Student: A tryptophan sits at the very end of our target, a DUF1840 domain-containing protein from Alcaligenaceae. How does this 76-residue minibinder meet it?

Target: MLVVFHSKAAAEVLMFSKHALPILKAAGKPYTDTLPERGVITRDQLDAAIKGIEQAIASDTESEFPDDHNDNNDSKEHPIAQPVSFRRRAFPLLAMLRLSREHDADVIWEPAPTW

Starting binder: SNFEYLSTDFVRAQFEILKYMIENKGMSEEDARNVIYDILKALAPNYALDEDDVKELTEFIVRAYRESRARRALAQ

Structure prediction before any mutation:
């Protein structure tokens, strides 16, 4: 399912619900397996949501550094054509939350239109 | 940073391209889908889309077109 995030403070962000779910869990939402089709991060929740996502990005970035003692073939060279990281997937929504905090605006999401 | 955000406007533009190819150029749905897939694949690095994202987005756009077409047919 494709969802769209809205804020009066920022341009819309589209994301697949499977990617939005871990981001919203990091933001403090109580979801487990399924993202609700609609929801809100109210302006009073934004600071905690931003901090939670920032912390999840920091933890994910550290786990991406394979500090395994002998890394079979991984000498700091970037992986070839790699999957999109949690940080890259979260960044557009994190930017929206930061702008929304700055402008005291709620953030909502709903299913993407089919026109 | 070094990529665009996926937006409703971007996705709608792909929907309108798909619609144009089928309805105005007489292209088959399969061929039009393959063009949309190739467009999204070429743009994927700019929008933080991996291969699975490109496939899933292409399928969403085709479904959105079919639903839109069905709604227009019912309005007749």
């Amino acid at each position: 399912m494709l969802v769209v995030f809205h804020s009066k403070a920022a341009a819309e962000v589209l994301m697949f619900s499977k990617h939005a779910l871990p981001i919203l869990k990091a933001a403090g939402k109580p979801y487990t397996d399924t993202l609700p089709e609609r929801g809100v991060i109210t302006r009073d929740q934004l600071d905690a949501a931003i901090k939670g996502i920032e912390q999840a990005i920091a933890s994910d970035t550290e786990s991406e550094f394979p500090d395994d003692h002998n890394d079979n073939n991984d000498s700091k060279e970037h992986p070839i054509a790699q999957p999109v990281s949690f940080r890259r997937r979260a960044f557009p929504l994190l930017a929206m939350l930061r702008l929304s905090r700055e402008h005291d605006a709620d953030v909502i999401w709903e299913p993407a239109p089919t026109w | 940073s070094n990529f665009e955000y996926l937006s409703t406007d971007f996705v709608r533009a792909q929907f309108e391209i798909l619609k144009y190819m089928i309805e105005n150029k007489g292209m088959s749905e399969e061929d039009a889908r393959n063009v949309i897939y190739d467009i999204l694949k070429a743009l994927a690095p700019n929008y933080a889309l991996d291969e699975d994202d490109v496939k899933e987005l292409t399928e969403f756009i085709v479904r959105a077109y079919r639903e839109s077409r069905a709604r227009r047919a019912l309005a007749q």

Tutor: Binder helices 1 and 3 flank that residue, target W115, while binder acids pair with target K18 and R89. Every structure and outcome here is a computed prediction, not a measurement. Each mutant is made from, and compared with, the best design so far: the template.

Student: Binder R12 rests against target W115, and L49 grazes target V84. How would you rate R12V+L49R?

Tutor: Very harmful, most likely. No reliable complex emerges, so contacts cannot explain why.

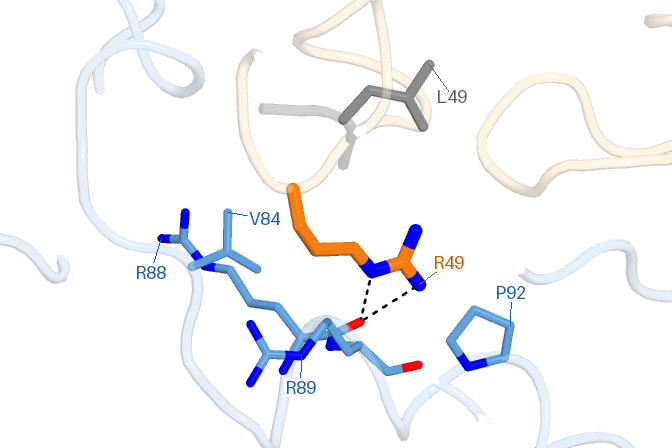
Binder L49R, with the old side chain gray, the new one orange, and target V84, R88, R89 and P92 blue. Throughout, dashed lines are the polar contacts of just the one model drawn; the text counts only contacts that most of the models share.

Student: Consider E4L+T8V. E4 has no stable partner; T8 hydrogen-bonds to target E12 and touches W115. Does binding rise, fall or hold?

Tutor: It rises in the prediction, making this the template. L4 stays unengaged, V8 meets target E12, L14 and W115, and binder A44, P45 and E51 gain target I80. Valine may suit its largely nonpolar neighbors, though neither substitution is isolated.

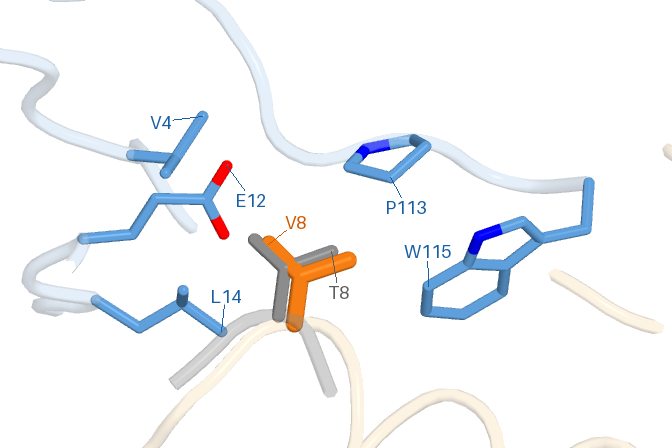
T8V beside target E12, L14 and W115.

Student: D50 forms a salt bridge with target R89; R71 hydrogen-bonds to target T114 and W115. Is D50A+R71M bad news?

Tutor: Yes, predicted binding falls sharply. A50 only skims target V84 and R89, M71 disengages, and contacts with target P79 and I80 are lost. Probably nonpolar side chains cannot replace those polar links.

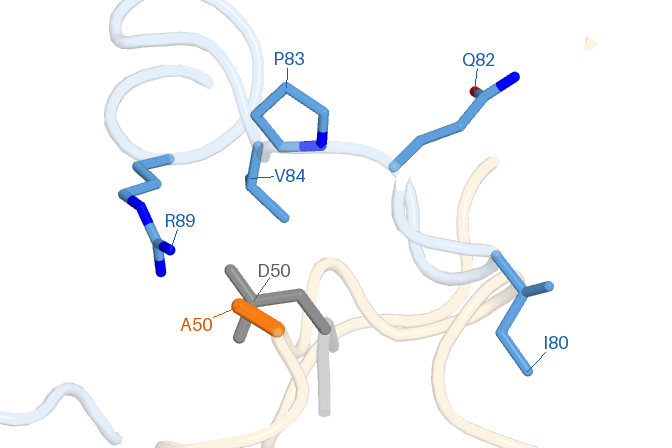
D50A near target P83, V84 and R89.

Student: D53 also pairs with target R89, and F60 lies against target L2, A112 and T114. Rate D53P+F60D.

Tutor: Severely harmful, most likely, with no dependable pose. Proline may distort helix 3, and aspartate would put charge on a mostly nonpolar patch.

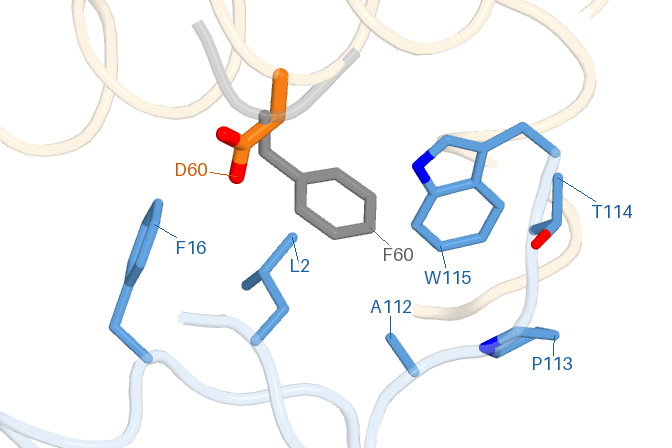
F60D with target L2, A112 and T114.

Student: L6 touches target L14; K41 touches target H78 and I80. What does L6Y+K41Y do to binding?

Tutor: Raises it, as modelled, so this becomes the template. Y6 keeps target L14 and Y41 keeps target I80, while D50 gains target P83 and D52 pairs with target K18. Either ring may cover its nonpolar partner better.

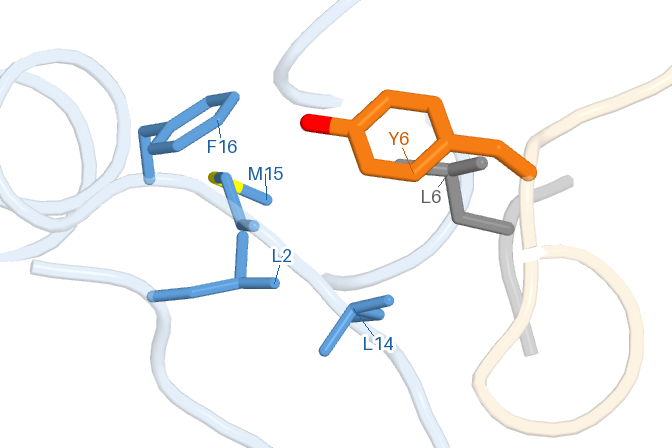
L6Y beside target L14, M15 and F16.

Student: Y5 nestles against target R88, F91 and P92; S68 hydrogen-bonds to the backbone of target W115. Is Y5P+S68N bad news?

Tutor: Yes, a large predicted loss. N68 keeps that bond, but P5 merely brushes target E12, V13 and P92. Losing the aromatic ring is a plausible cause.

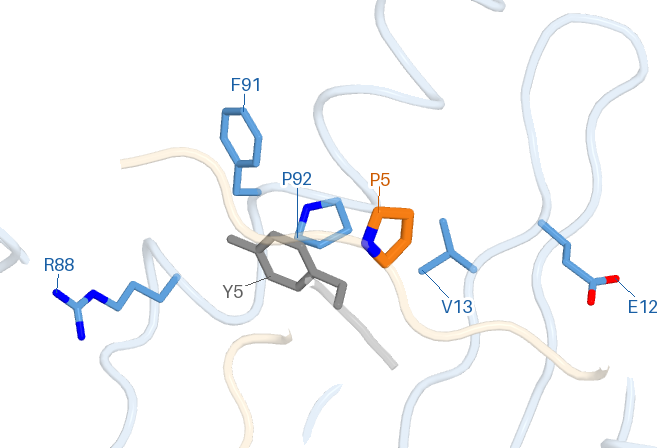
Y5P with target R88, F91 and P92.

Student: Rate N2P+Y5P, which replaces the same tyrosine and the unengaged N2.

Tutor: Very harmful, most likely. P2 grazes target R88, and P5 retains only target P92. Proline seems too small to span the tyrosine's patch.

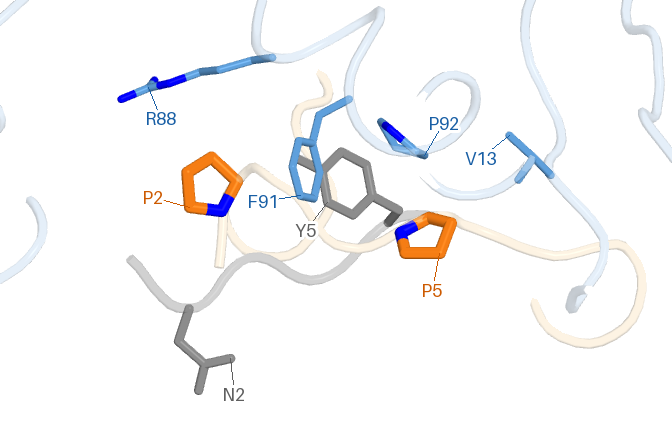
N2P+Y5P near target R88, F91 and P92.

Student: Consider Y5P+Y6L, which also restores leucine against target L14. Which way does binding go?

Tutor: Down, in the prediction. L6 adds a backbone hydrogen bond with target L14, but P5 again reaches only target P92. The shared Y5P is the likeliest culprit.

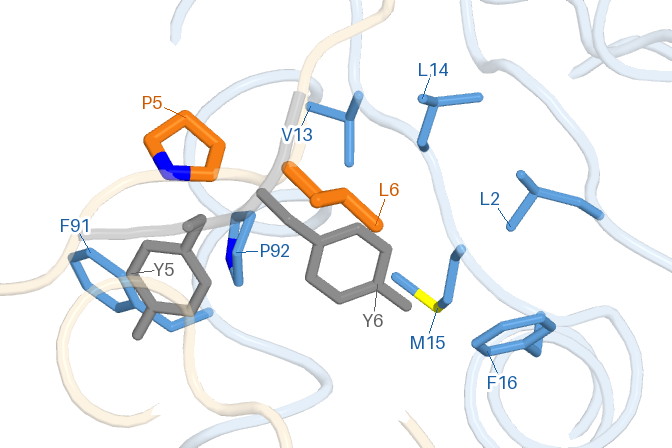
Y5P+Y6L with target L14, F91 and P92.

Student: R12 leans on target W115, and A48 on target R88. Is R12V+A48Q bad news?

Tutor: Yes, very bad for expected binding. V12 still touches target W115, but binder V8 loses it, and Q48 hardly reaches target V84 and R88. Poorer packing at either site could contribute.

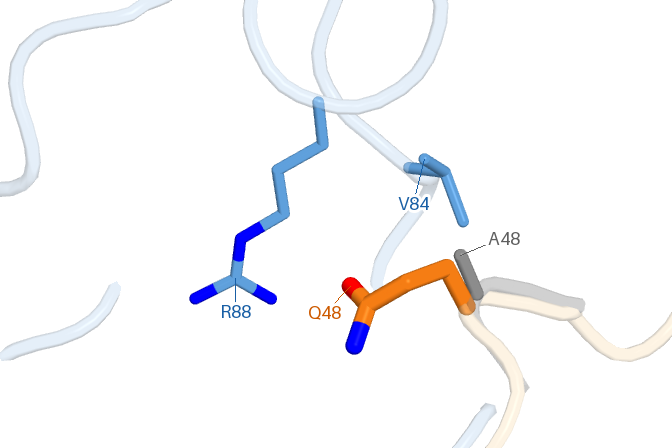
A48Q near target V84 and R88.

Student: D50 contacts target P83, V84 and R89; F60 covers target L2, A112 and T114. Rate D50Y+F60D.

Tutor: Strongly harmful, most likely. The binder cannot be placed reliably, perhaps because a salt bridge and an aromatic anchor vanish together.

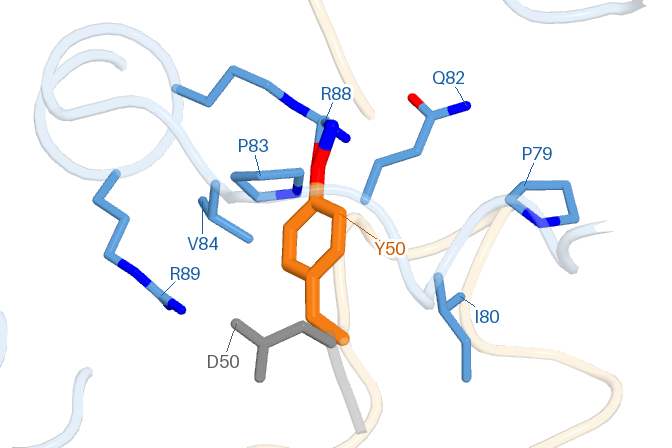
D50Y among target P83, V84 and R89.

Student: V11 touches target L14 and W115; E51 bonds backbone to backbone with target I80. Does V11Y+E51Y raise, lower or preserve binding?

Tutor: Lowers it greatly, as computed. Those contacts persist, Y11 adds a hydrogen bond to target P113's backbone, and Y51 reaches target A81. Binder F60 loses target A112, possibly through crowding, but the contacts explain little.

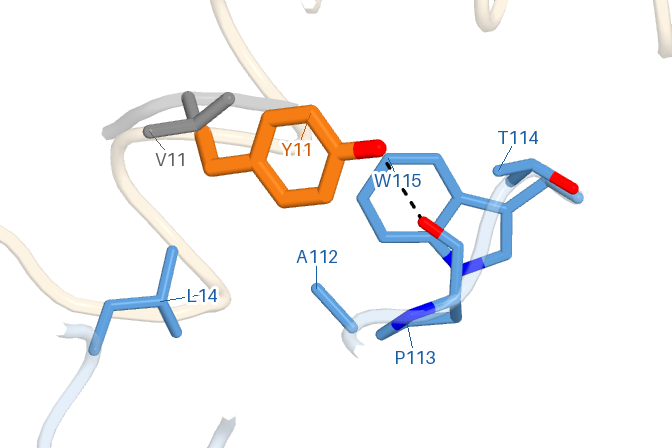
V11Y beside target L14, P113 and W115.

Student: A48 meets target R88, and L57 meets target F16. Is A48K+L57F bad news?

Tutor: Yes, predicted binding drops steeply. F57 adds target L2, but K48 brings positive charge near target R88, and binder F3 and Y5 lose target R88 and F91 respectively. Repulsion may contribute.

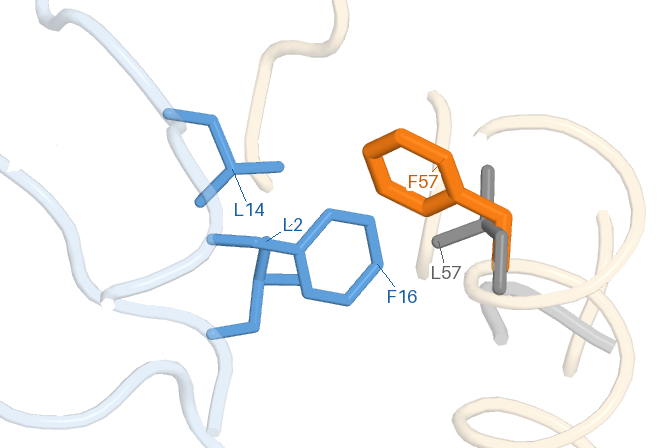
L57F with target L2, L14 and F16.

Student: Rate R12N+L57F, at the positions facing target W115 and F16.

Tutor: Very harmful, most likely. N12 hydrogen-bonds to target W115 and F57 again adds target L2, yet binder F3, V8 and D50 shed contacts. The bulkier ring may shift the binder.

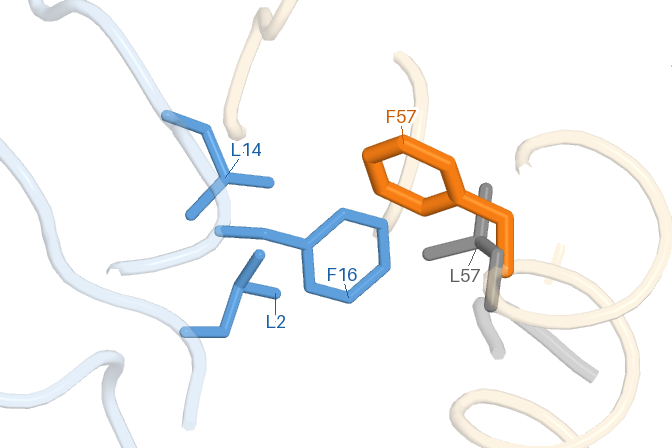
L57F beside target L2, L14 and F16.

Student: Consider Y5E+R12Y, changing the ring on target R88, F91 and P92 and the arginine on target W115. What happens to binding?

Tutor: It is expected to fall. Y12 keeps target W115; E5 forms a salt bridge with target R88 and touches P92, but misses F91. A charge pair may not repay lost aromatic packing.

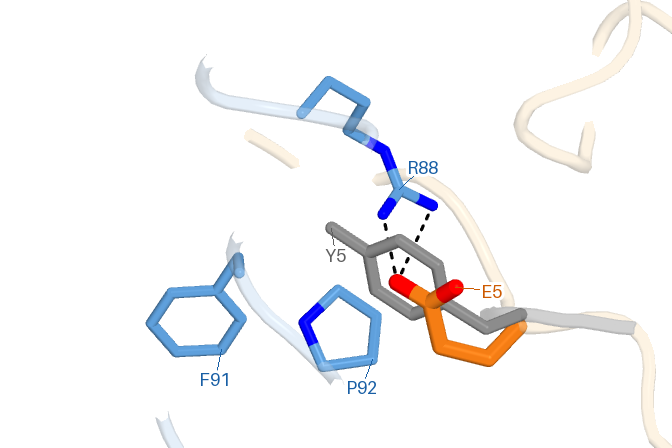
Y5E with target R88, F91 and P92.

Student: At those same positions, is Y5A+R12K bad news?

Tutor: Yes, a large modelled loss. K12 retains target W115, while A5 touches target V13 and P92 but leaves R88 and F91. That again suggests the ring matters.

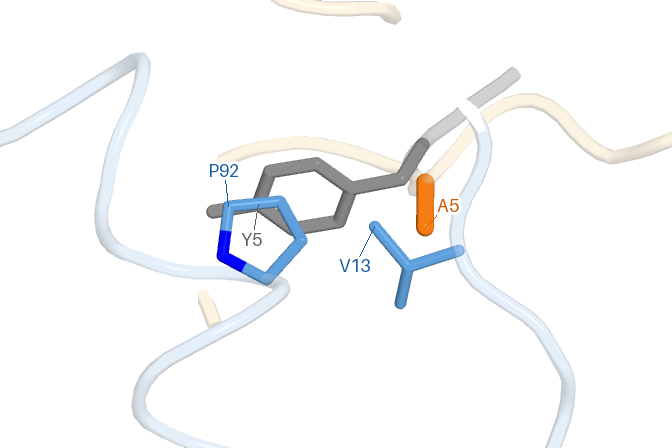
Y5A near target V13 and P92, with the old binder overlaid on the new pose.

Student: Rate R12Q+A48L, where the template touches target W115 and R88.

Tutor: Neutral, most likely, so the template stays. Q12 touches and hydrogen-bonds to target W115, and L48 spreads across target V84, R88 and P92. Both may be tolerated, or one may offset the other.

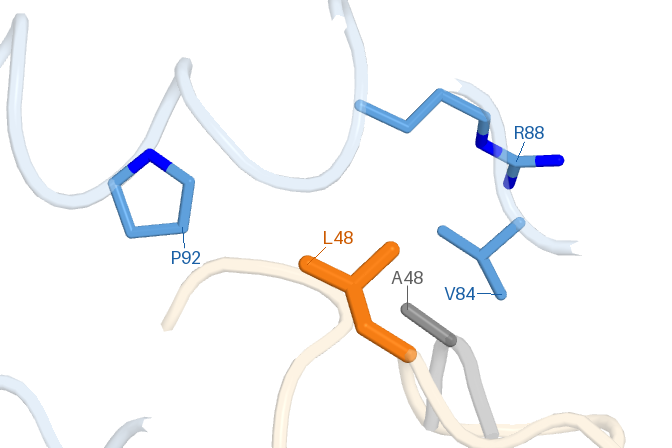
A48L among target V84, R88 and P92.

Student: Consider R12E+D53L, replacing partners of target W115 and R89. Does binding rise, fall or hold?

Tutor: It falls a long way in the prediction. The new glutamate still touches target W115, while L53 trades the salt bridge for target F16 and H19. That lost pairing may matter, as may the charge reversal.

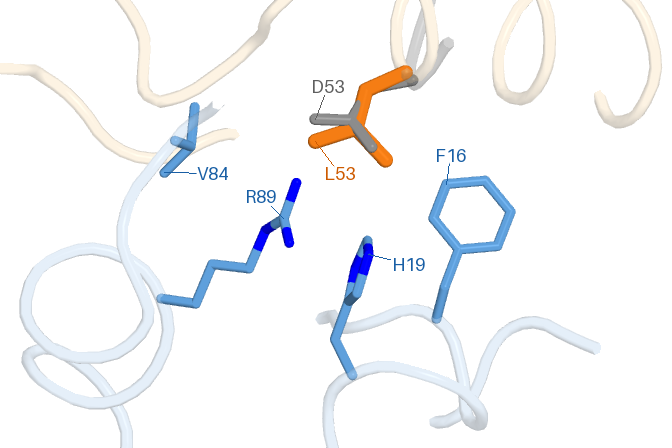
D53L with target F16, H19 and R89.

Student: Which design is best overall?

Tutor: The one carrying E4L+L6Y+T8V+K41Y, predicted to bind far better than the start, with a confidently modelled interface.

Final binder: SNFLYYSVDFVRAQFEILKYMIENKGMSEEDARNVIYDILYALAPNYALDEDDVKELTEFIVRAYRESRARRALAQ

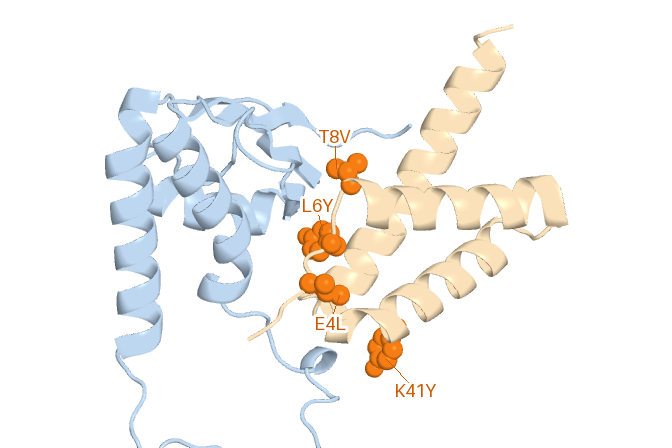
The final complex, with the target pale blue, the binder pale orange and substituted side chains as orange spheres.

Student: So what does this target want from a binder?

Tutor: The predictions favor nonpolar packing bordered by complementary charges. Keep aromatic Y5 against target R88, F91 and P92, and F60 against target L2, A112 and T114. Around target L14 and W115, use compact V8 and V11 alongside Y6, R12 and F15. Place Y41 against target I80 and L57 against target F16. Retain acidic D50 and D53 for target R89, D52 and E56 for target K18, and hydrogen-bond donors S68 and R71 for the target's terminal backbone.

They disfavor losing the ring at binder position 5, charge at 60, lysine at 48, aromatic bulk at 11 or 57, and removing the acids at 50 or 53. Because substitutions come in pairs, each preference remains an inference.